User: The serine that normally carries acyl carrier protein's phosphopantetheine arm sits in the site I'm asking about. My target is this protein from Candidatus Mesenet, and my binder is an antibody Fv.

Target: MAELDAMNESIESRVKEIISNQFKKDINQLSASSTFNDLGADSLDTVEVIMAVEDAFGISISDDDAQKMQNLGDIVKYIEHKSN

Starting design: VH: DVQLQESGPSLVKPSQTLSLTCSVTGDSSKIKLLSWIRKFPGNRLEYMGFVSRKGGTYYNPSLKSRISITRDTSKNQYYLDLNSVTTEDTATYYCANLSPDYWGQGTLVTVSA VL: DIVLTQSPATLSVTPGNSVSLSCRASQSINNNLHWYQQKSHESPRLLIKYATELLSGIPSRFSGSGSGTDFTLSINSVETEDFGMYFCQQTRILPLTFGGGTKLEIK

Advisor: All structures and outcomes here are computed, with nothing measured. Numbering is sequential along each chain; H: and L: mark the binder's heavy and light chains, and target residues have no prefix. Each variant is built on and compared with the incumbent, the best design so far.

User: What about glycine in place of L:Arg92 and phenylalanine in place of L:Leu94?

Advisor: In CDR-L3, the arginine hydrogen-bonds to Asn37 and Ala41's backbone, and the leucine touches Ser43. The pair is expected to hurt. No reliable pose emerges to explain why.

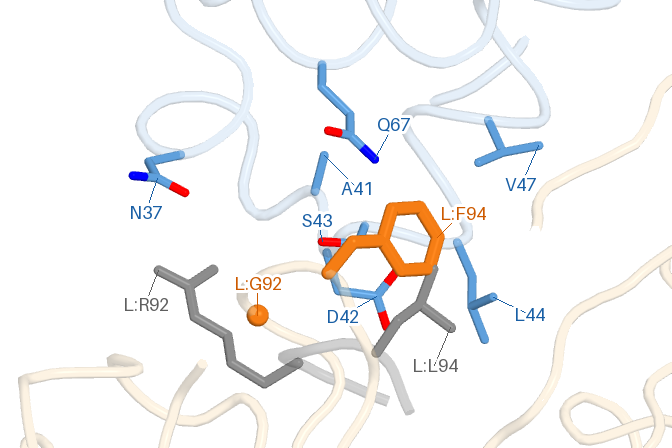
The mutations to L:Gly92 and L:Phe94 (orange, old side chains gray) near the target's Asn37, Ala41 and Ser43 (blue). Only one of the repeated predictions is pictured each time, with dashes for its possible hydrogen bonds; the text follows the consensus of the predictions, so the two can differ.

User: Methionine in place of H:Leu33, with tryptophan in place of L:Leu96?

Advisor: Both leucines touch Leu44, and H:Leu33 in CDR-H1 also reaches Val47 and Met51. This variant is a poorer predicted binder. Tryptophan adds Ser43 and Val47 contacts, but methionine keeps only Met51 and H:Lys54 loses its Asp55 salt bridge, perhaps outweighing the gains.

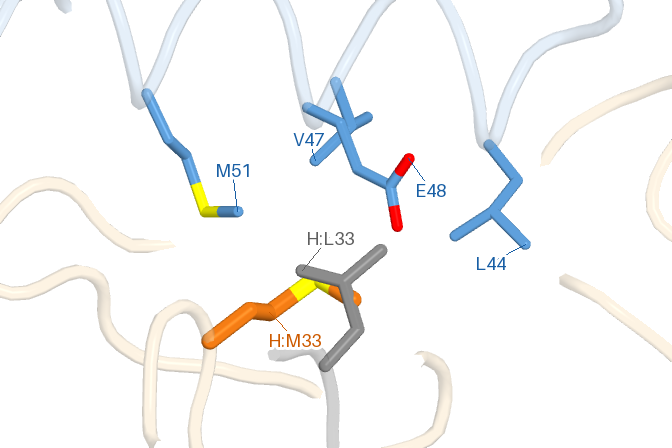
Methionine in place of H:Leu33, beside Val47 and Met51.

User: Isoleucine in place of H:Leu33, with serine in place of L:Thr91?

Advisor: The leucine covers that same hydrophobic patch; the threonine hydrogen-bonds to Asp42 and, through its backbone, Ser43. This comes out ahead in the prediction and becomes the incumbent. Serine keeps those bonds, while isoleucine adds Glu48. Either may fit more comfortably.

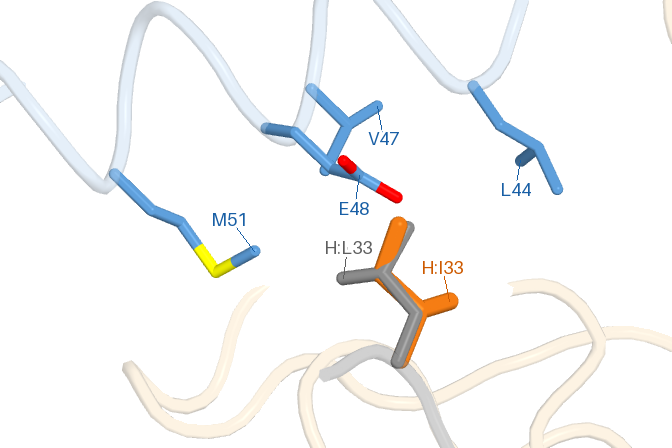
Isoleucine in place of H:Leu33, near Leu44, Glu48 and Met51.

User: Arginine in place of L:Ser91, and histidine in place of L:Leu94?

Advisor: Both originals contact Ser43, and the serine bonds to Asp42. The mutations are predicted to be harmful. Histidine hydrogen-bonds to Ser43, but Asp42 loses its bonds from position L:91 and L:Tyr50, a plausible cause.

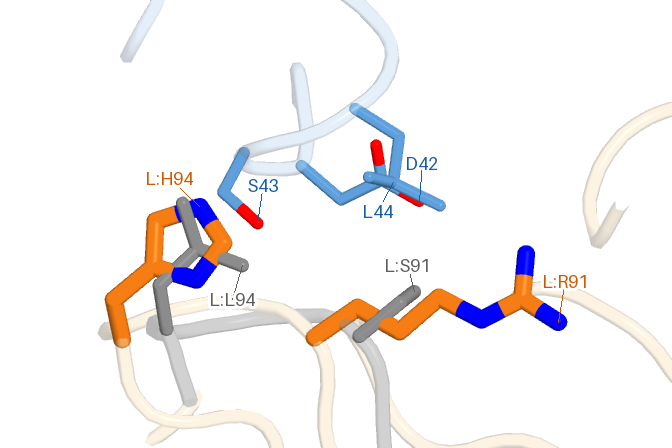
The mutations to L:Arg91 and L:His94, beside Asp42 and Ser43.

User: How about threonine in place of H:Phe50 and proline in place of H:Arg53?

Advisor: In CDR-H2, the phenylalanine covers Leu44 and Val47; the arginine touches Met51 and salt-bridges Asp55. The variant falls far behind in the prediction, without a dependable pose. Lost packing, lost charge or proline's rigidity could be responsible.

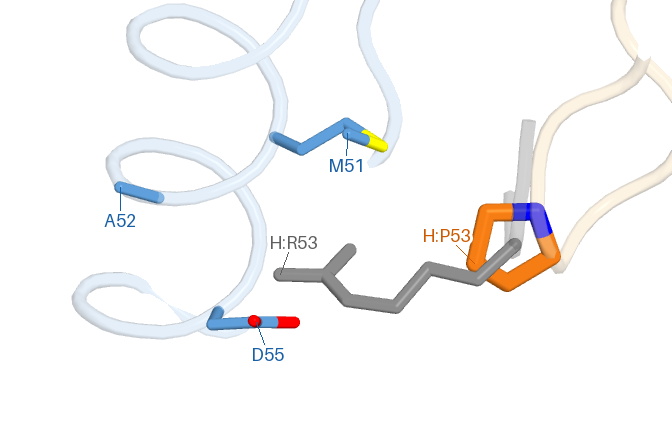
Proline in place of H:Arg53, overlaid on the incumbent's pose near Met51 and Asp55.

User: Just glutamine in place of L:Arg92?

Advisor: The arginine hydrogen-bonds to Asn37. Replacing it is predicted to be harmless but no gain, so the incumbent stays. Glutamine only grazes Asn37 and Ser43, suggesting that bond is dispensable here.

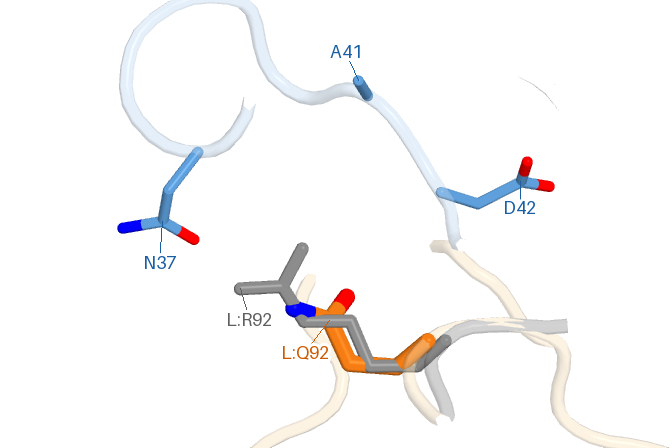
Glutamine in place of L:Arg92, near Asn37.

User: Tyrosine in place of H:Leu98, with valine in place of L:Asn32?

Advisor: The CDR-H3 leucine rests against Leu44, the CDR-L1 asparagine against Asp42. This is expected to hurt badly. Both contacts persist and tyrosine bonds to Ser43, but the binder shifts, taking H:Ile33 and H:Phe50 off Leu44. The ring may be too bulky, or valine too nonpolar beside an acid.

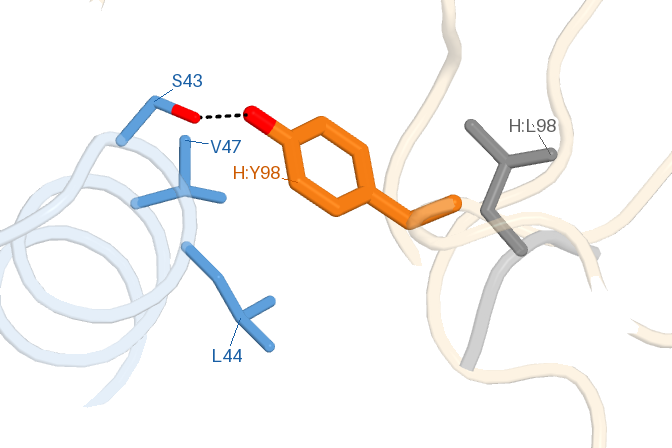
Tyrosine in place of H:Leu98 near Ser43 and Leu44, with the old binder overlaid on the new pose.

User: Isoleucine in place of H:Thr57, with leucine in place of L:Asn32?

Advisor: The threonine brushes Asp63, and the asparagine meets Asp42. The result is a much poorer predicted binder. Its pose is uncertain, though a greasy neighbor may again suit Asp42 poorly.

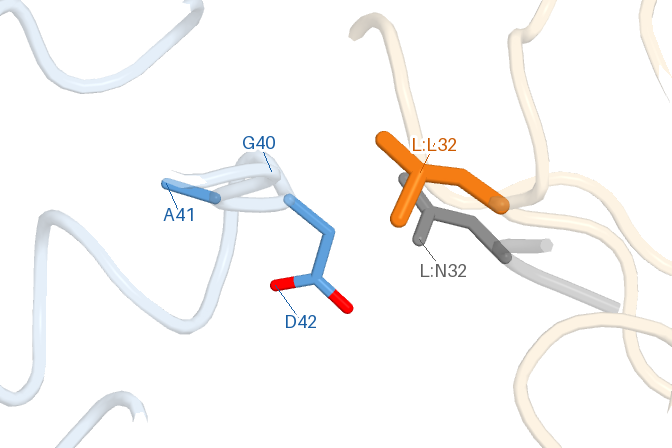
Leucine in place of L:Asn32, near Asp42.

User: And serine in place of L:Asn32, with aspartate in place of L:Ile93?

Advisor: The asparagine contacts Asp42; the isoleucine hardly reaches Ser43. The prediction comes out about level, and neither is kept. Serine hydrogen-bonds to Asp42, perhaps offsetting packing that H:Ile33 loses as the binder moves.

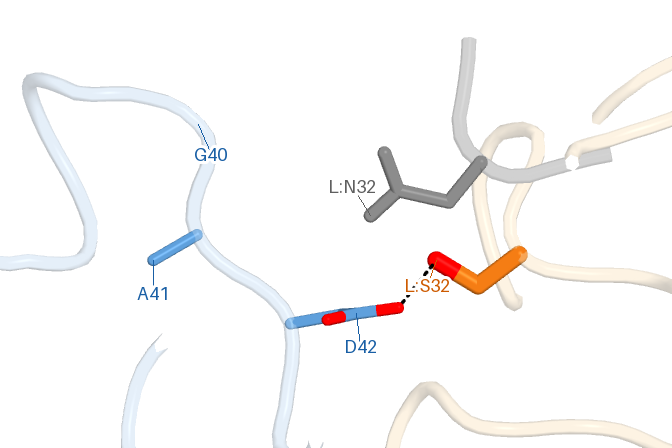
Serine in place of L:Asn32, near Asp42.

User: Glutamine in place of L:Glu53, with histidine in place of L:Ser91?

Advisor: The CDR-L2 glutamate has no consistent contact; the serine bonds to Asp42 and Ser43. The variant comes out behind in the prediction. Histidine keeps those bonds and reaches Leu44, but H:Ile33 and H:Phe50 leave Leu44 in a shifted pose, possibly reflecting crowding.

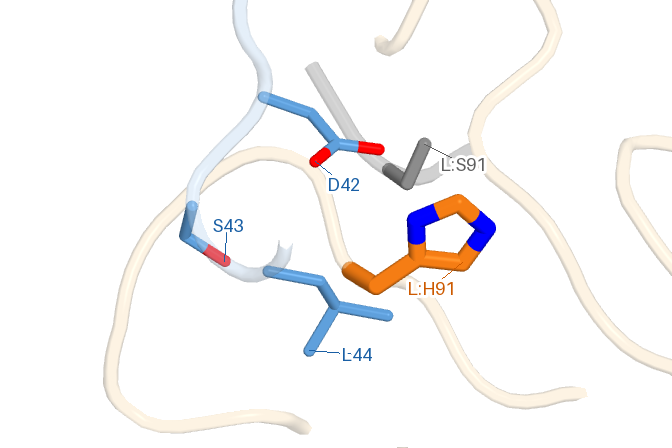
Histidine in place of L:Ser91, beside Asp42, Ser43 and Leu44.

User: What of lysine in place of H:Ser52 and serine in place of H:Gly56?

Advisor: H:Ser52 touches Met51, and the glycine skims Asp63. These mutations are predicted to be helpful, and both carry forward. The binder repositions, with lysine salt-bridging Glu54 and the new serine making only glancing contacts. Charge pairing is the likely gain, though neither mutation is isolated.

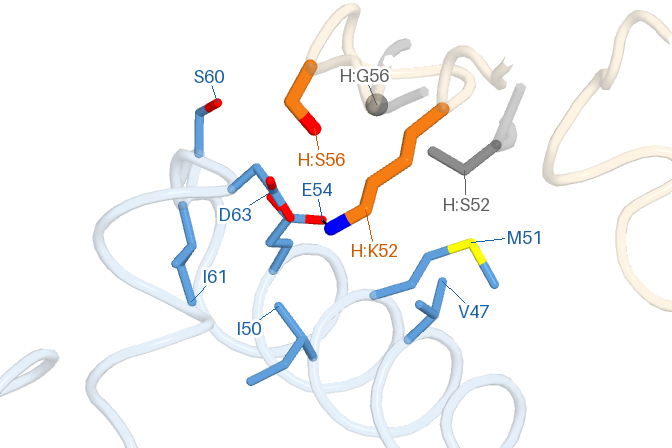
The mutations to H:Lys52 and H:Ser56, near Met51, Glu54 and Asp63.

User: Aspartate in place of L:Tyr50, with asparagine in place of L:Ser91?

Advisor: Both originals hydrogen-bond to Asp42. The pair is predicted to be very harmful. Asparagine preserves its bond, but aspartate puts a negative charge beside Asp42, probably repelling it.

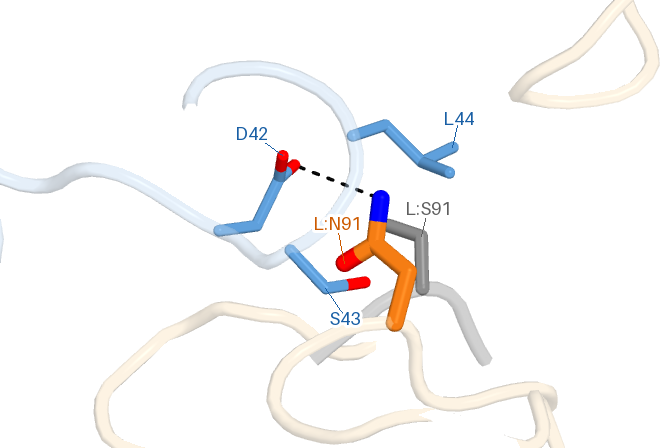
Asparagine in place of L:Ser91, beside Asp42 and Ser43.

User: Glutamate in place of L:Arg92, with alanine in place of L:Leu96?

Advisor: The arginine bonds to Asn37, Ala41 and Ser43; the leucine touches Leu44. This is expected to hurt. Of those contacts, only the backbone bond to Ser43 survives. Lost packing or added acid near Asp42 could explain it.

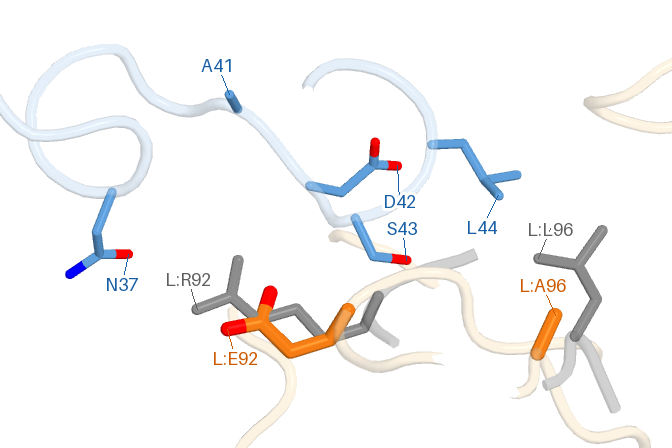
The mutations to L:Glu92 and L:Ala96, near Asn37, Asp42 and Leu44.

User: Arginine in place of H:Lys54, by itself?

Advisor: The lysine now only grazes Glu54, Asp55 and Ile59. This variant is a better predicted binder and becomes the incumbent. Arginine lies against Glu54 and hydrogen-bonds to the backbones of Gly58 and Ile59, while its own backbone bonds to Ser60. Its broad guanidinium group probably suits this loop's carbonyls.

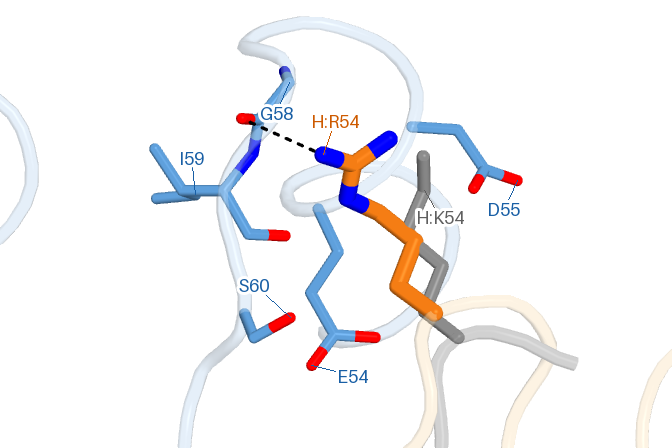
Arginine in place of H:Lys54, near Glu54, Gly58 and Ile59.

User: Tryptophan in place of H:Arg54, with histidine in place of L:Ser91?

Advisor: The arginine holds that loop; the serine contacts Asp42, Ser43 and Leu44. This lands far behind in the prediction. Histidine retains those contacts and tryptophan bonds to Asp55, but the loop hydrogen bonds vanish, likely part of the cost.

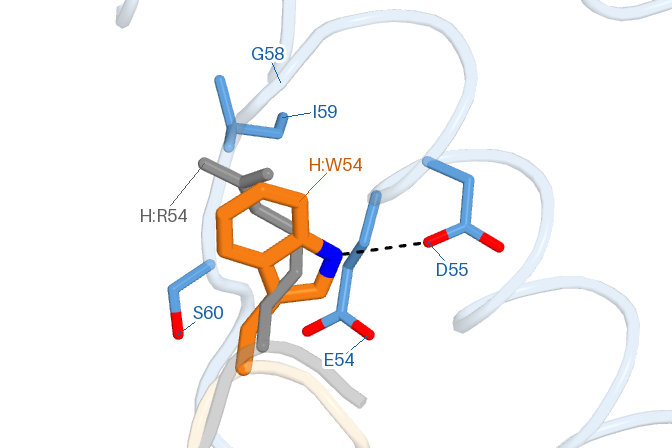
Tryptophan in place of H:Arg54, near Glu54, Asp55 and Ser60.

User: Lysine in place of H:Arg53, with arginine in place of L:Ser91?

Advisor: H:Arg53 salt-bridges Asp55, and the serine bonds to Asp42 and Ser43. The variant is a far poorer predicted binder, with no trustworthy pose. Since lysine keeps the charge, lost reach or crowding at L:91 may be responsible.

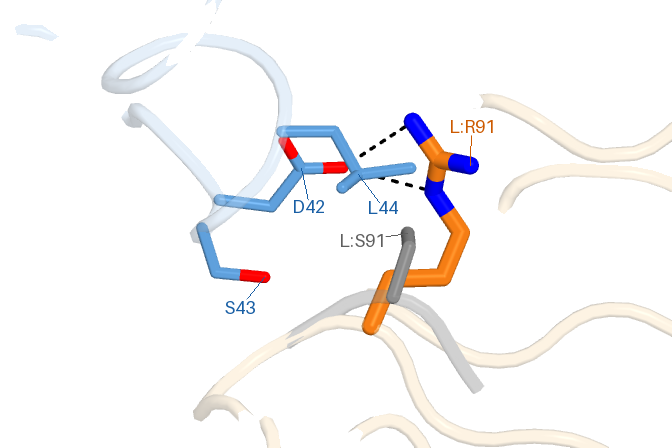
Arginine in place of L:Ser91, near Asp42 and Ser43.

User: Leucine in place of H:Tyr58, with threonine in place of L:Arg92?

Advisor: The tyrosine leans on Asp63; the arginine bonds to Asn37, Ala41 and Ser43. These mutations are predicted to be harmful. Leucine still meets Asp63, but threonine merely brushes Asp42 and Ser43, and H:Ser56 loses a bond to Glu54. The losses may add up.

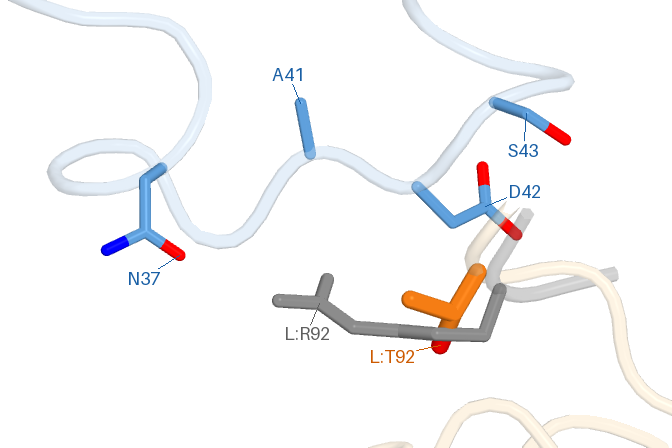
Threonine in place of L:Arg92, near Asn37 and Ser43.

User: Glycine in place of H:Lys32, with leucine in place of H:Pro100?

Advisor: The lysine touches Met51, while the CDR-H3 proline lacks a stable contact. The pair is expected to help and is kept. Neither new residue makes much contact, but H:Arg53 gains Met51 and H:Leu98 gains Glu48. Direct contacts don't explain the gain; freer loops might.

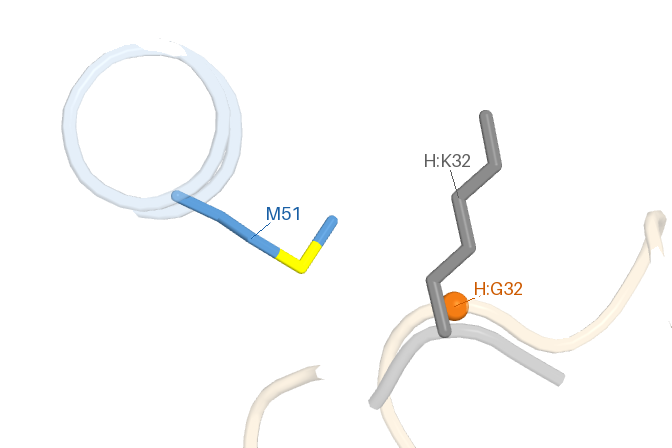
Glycine in place of H:Lys32, near Met51.

User: Which design is best overall?

Advisor: That variant, a far better predicted binder than the start, with a confidently modelled interface. It carries H:Gly32, H:Ile33, H:Lys52, H:Arg54, H:Ser56, H:Leu100 and L:Ser91.

Final design: VH: DVQLQESGPSLVKPSQTLSLTCSVTGDSSKIGILSWIRKFPGNRLEYMGFVKRRGSTYYNPSLKSRISITRDTSKNQYYLDLNSVTTEDTATYYCANLSLDYWGQGTLVTVSA VL: DIVLTQSPATLSVTPGNSVSLSCRASQSINNNLHWYQQKSHESPRLLIKYATELLSGIPSRFSGSGSGTDFTLSINSVETEDFGMYFCQQSRILPLTFGGGTKLEIK

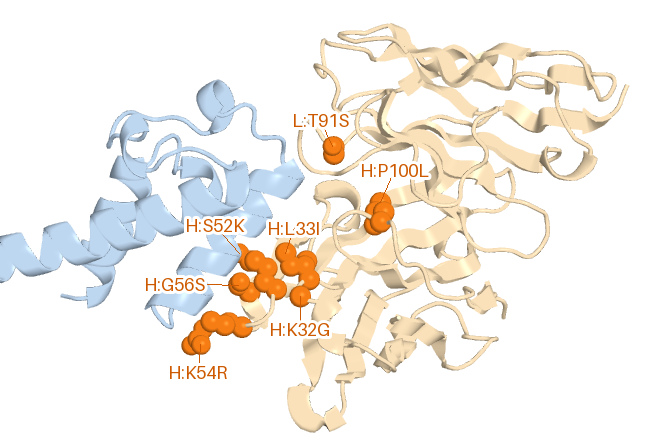
The whole complex, target pale blue and binder pale orange, with side chains changed from the start as orange spheres.

User: So what does this target want?

Advisor: The predictions favor long, positive side chains facing its acidic helix: H:Lys52 for Glu54 and H:Arg53 for Asp55. H:Arg54, bonding to the adjoining loop's backbone, is the only gain traced to a single mutation. They also favor hydrophobic cover for Leu44, Val47 and Met51, supplied by H:Ile33, H:Phe50, H:Leu98 and L:Leu96.

Around Asp42 and Ser43, they favor polar partners: L:Tyr50, a small serine at L:91, and asparagine or serine at L:32. L:Arg92 adds hydrogen bonds, though an earlier incumbent tolerates glutamine there.

They argue against acid at L:50 or L:92, larger residues at L:91, greasy ones at L:32, bulky rings at H:54 or H:98, and replacing H:Arg53. Those warnings all come from paired mutations, so individual blame remains an inference.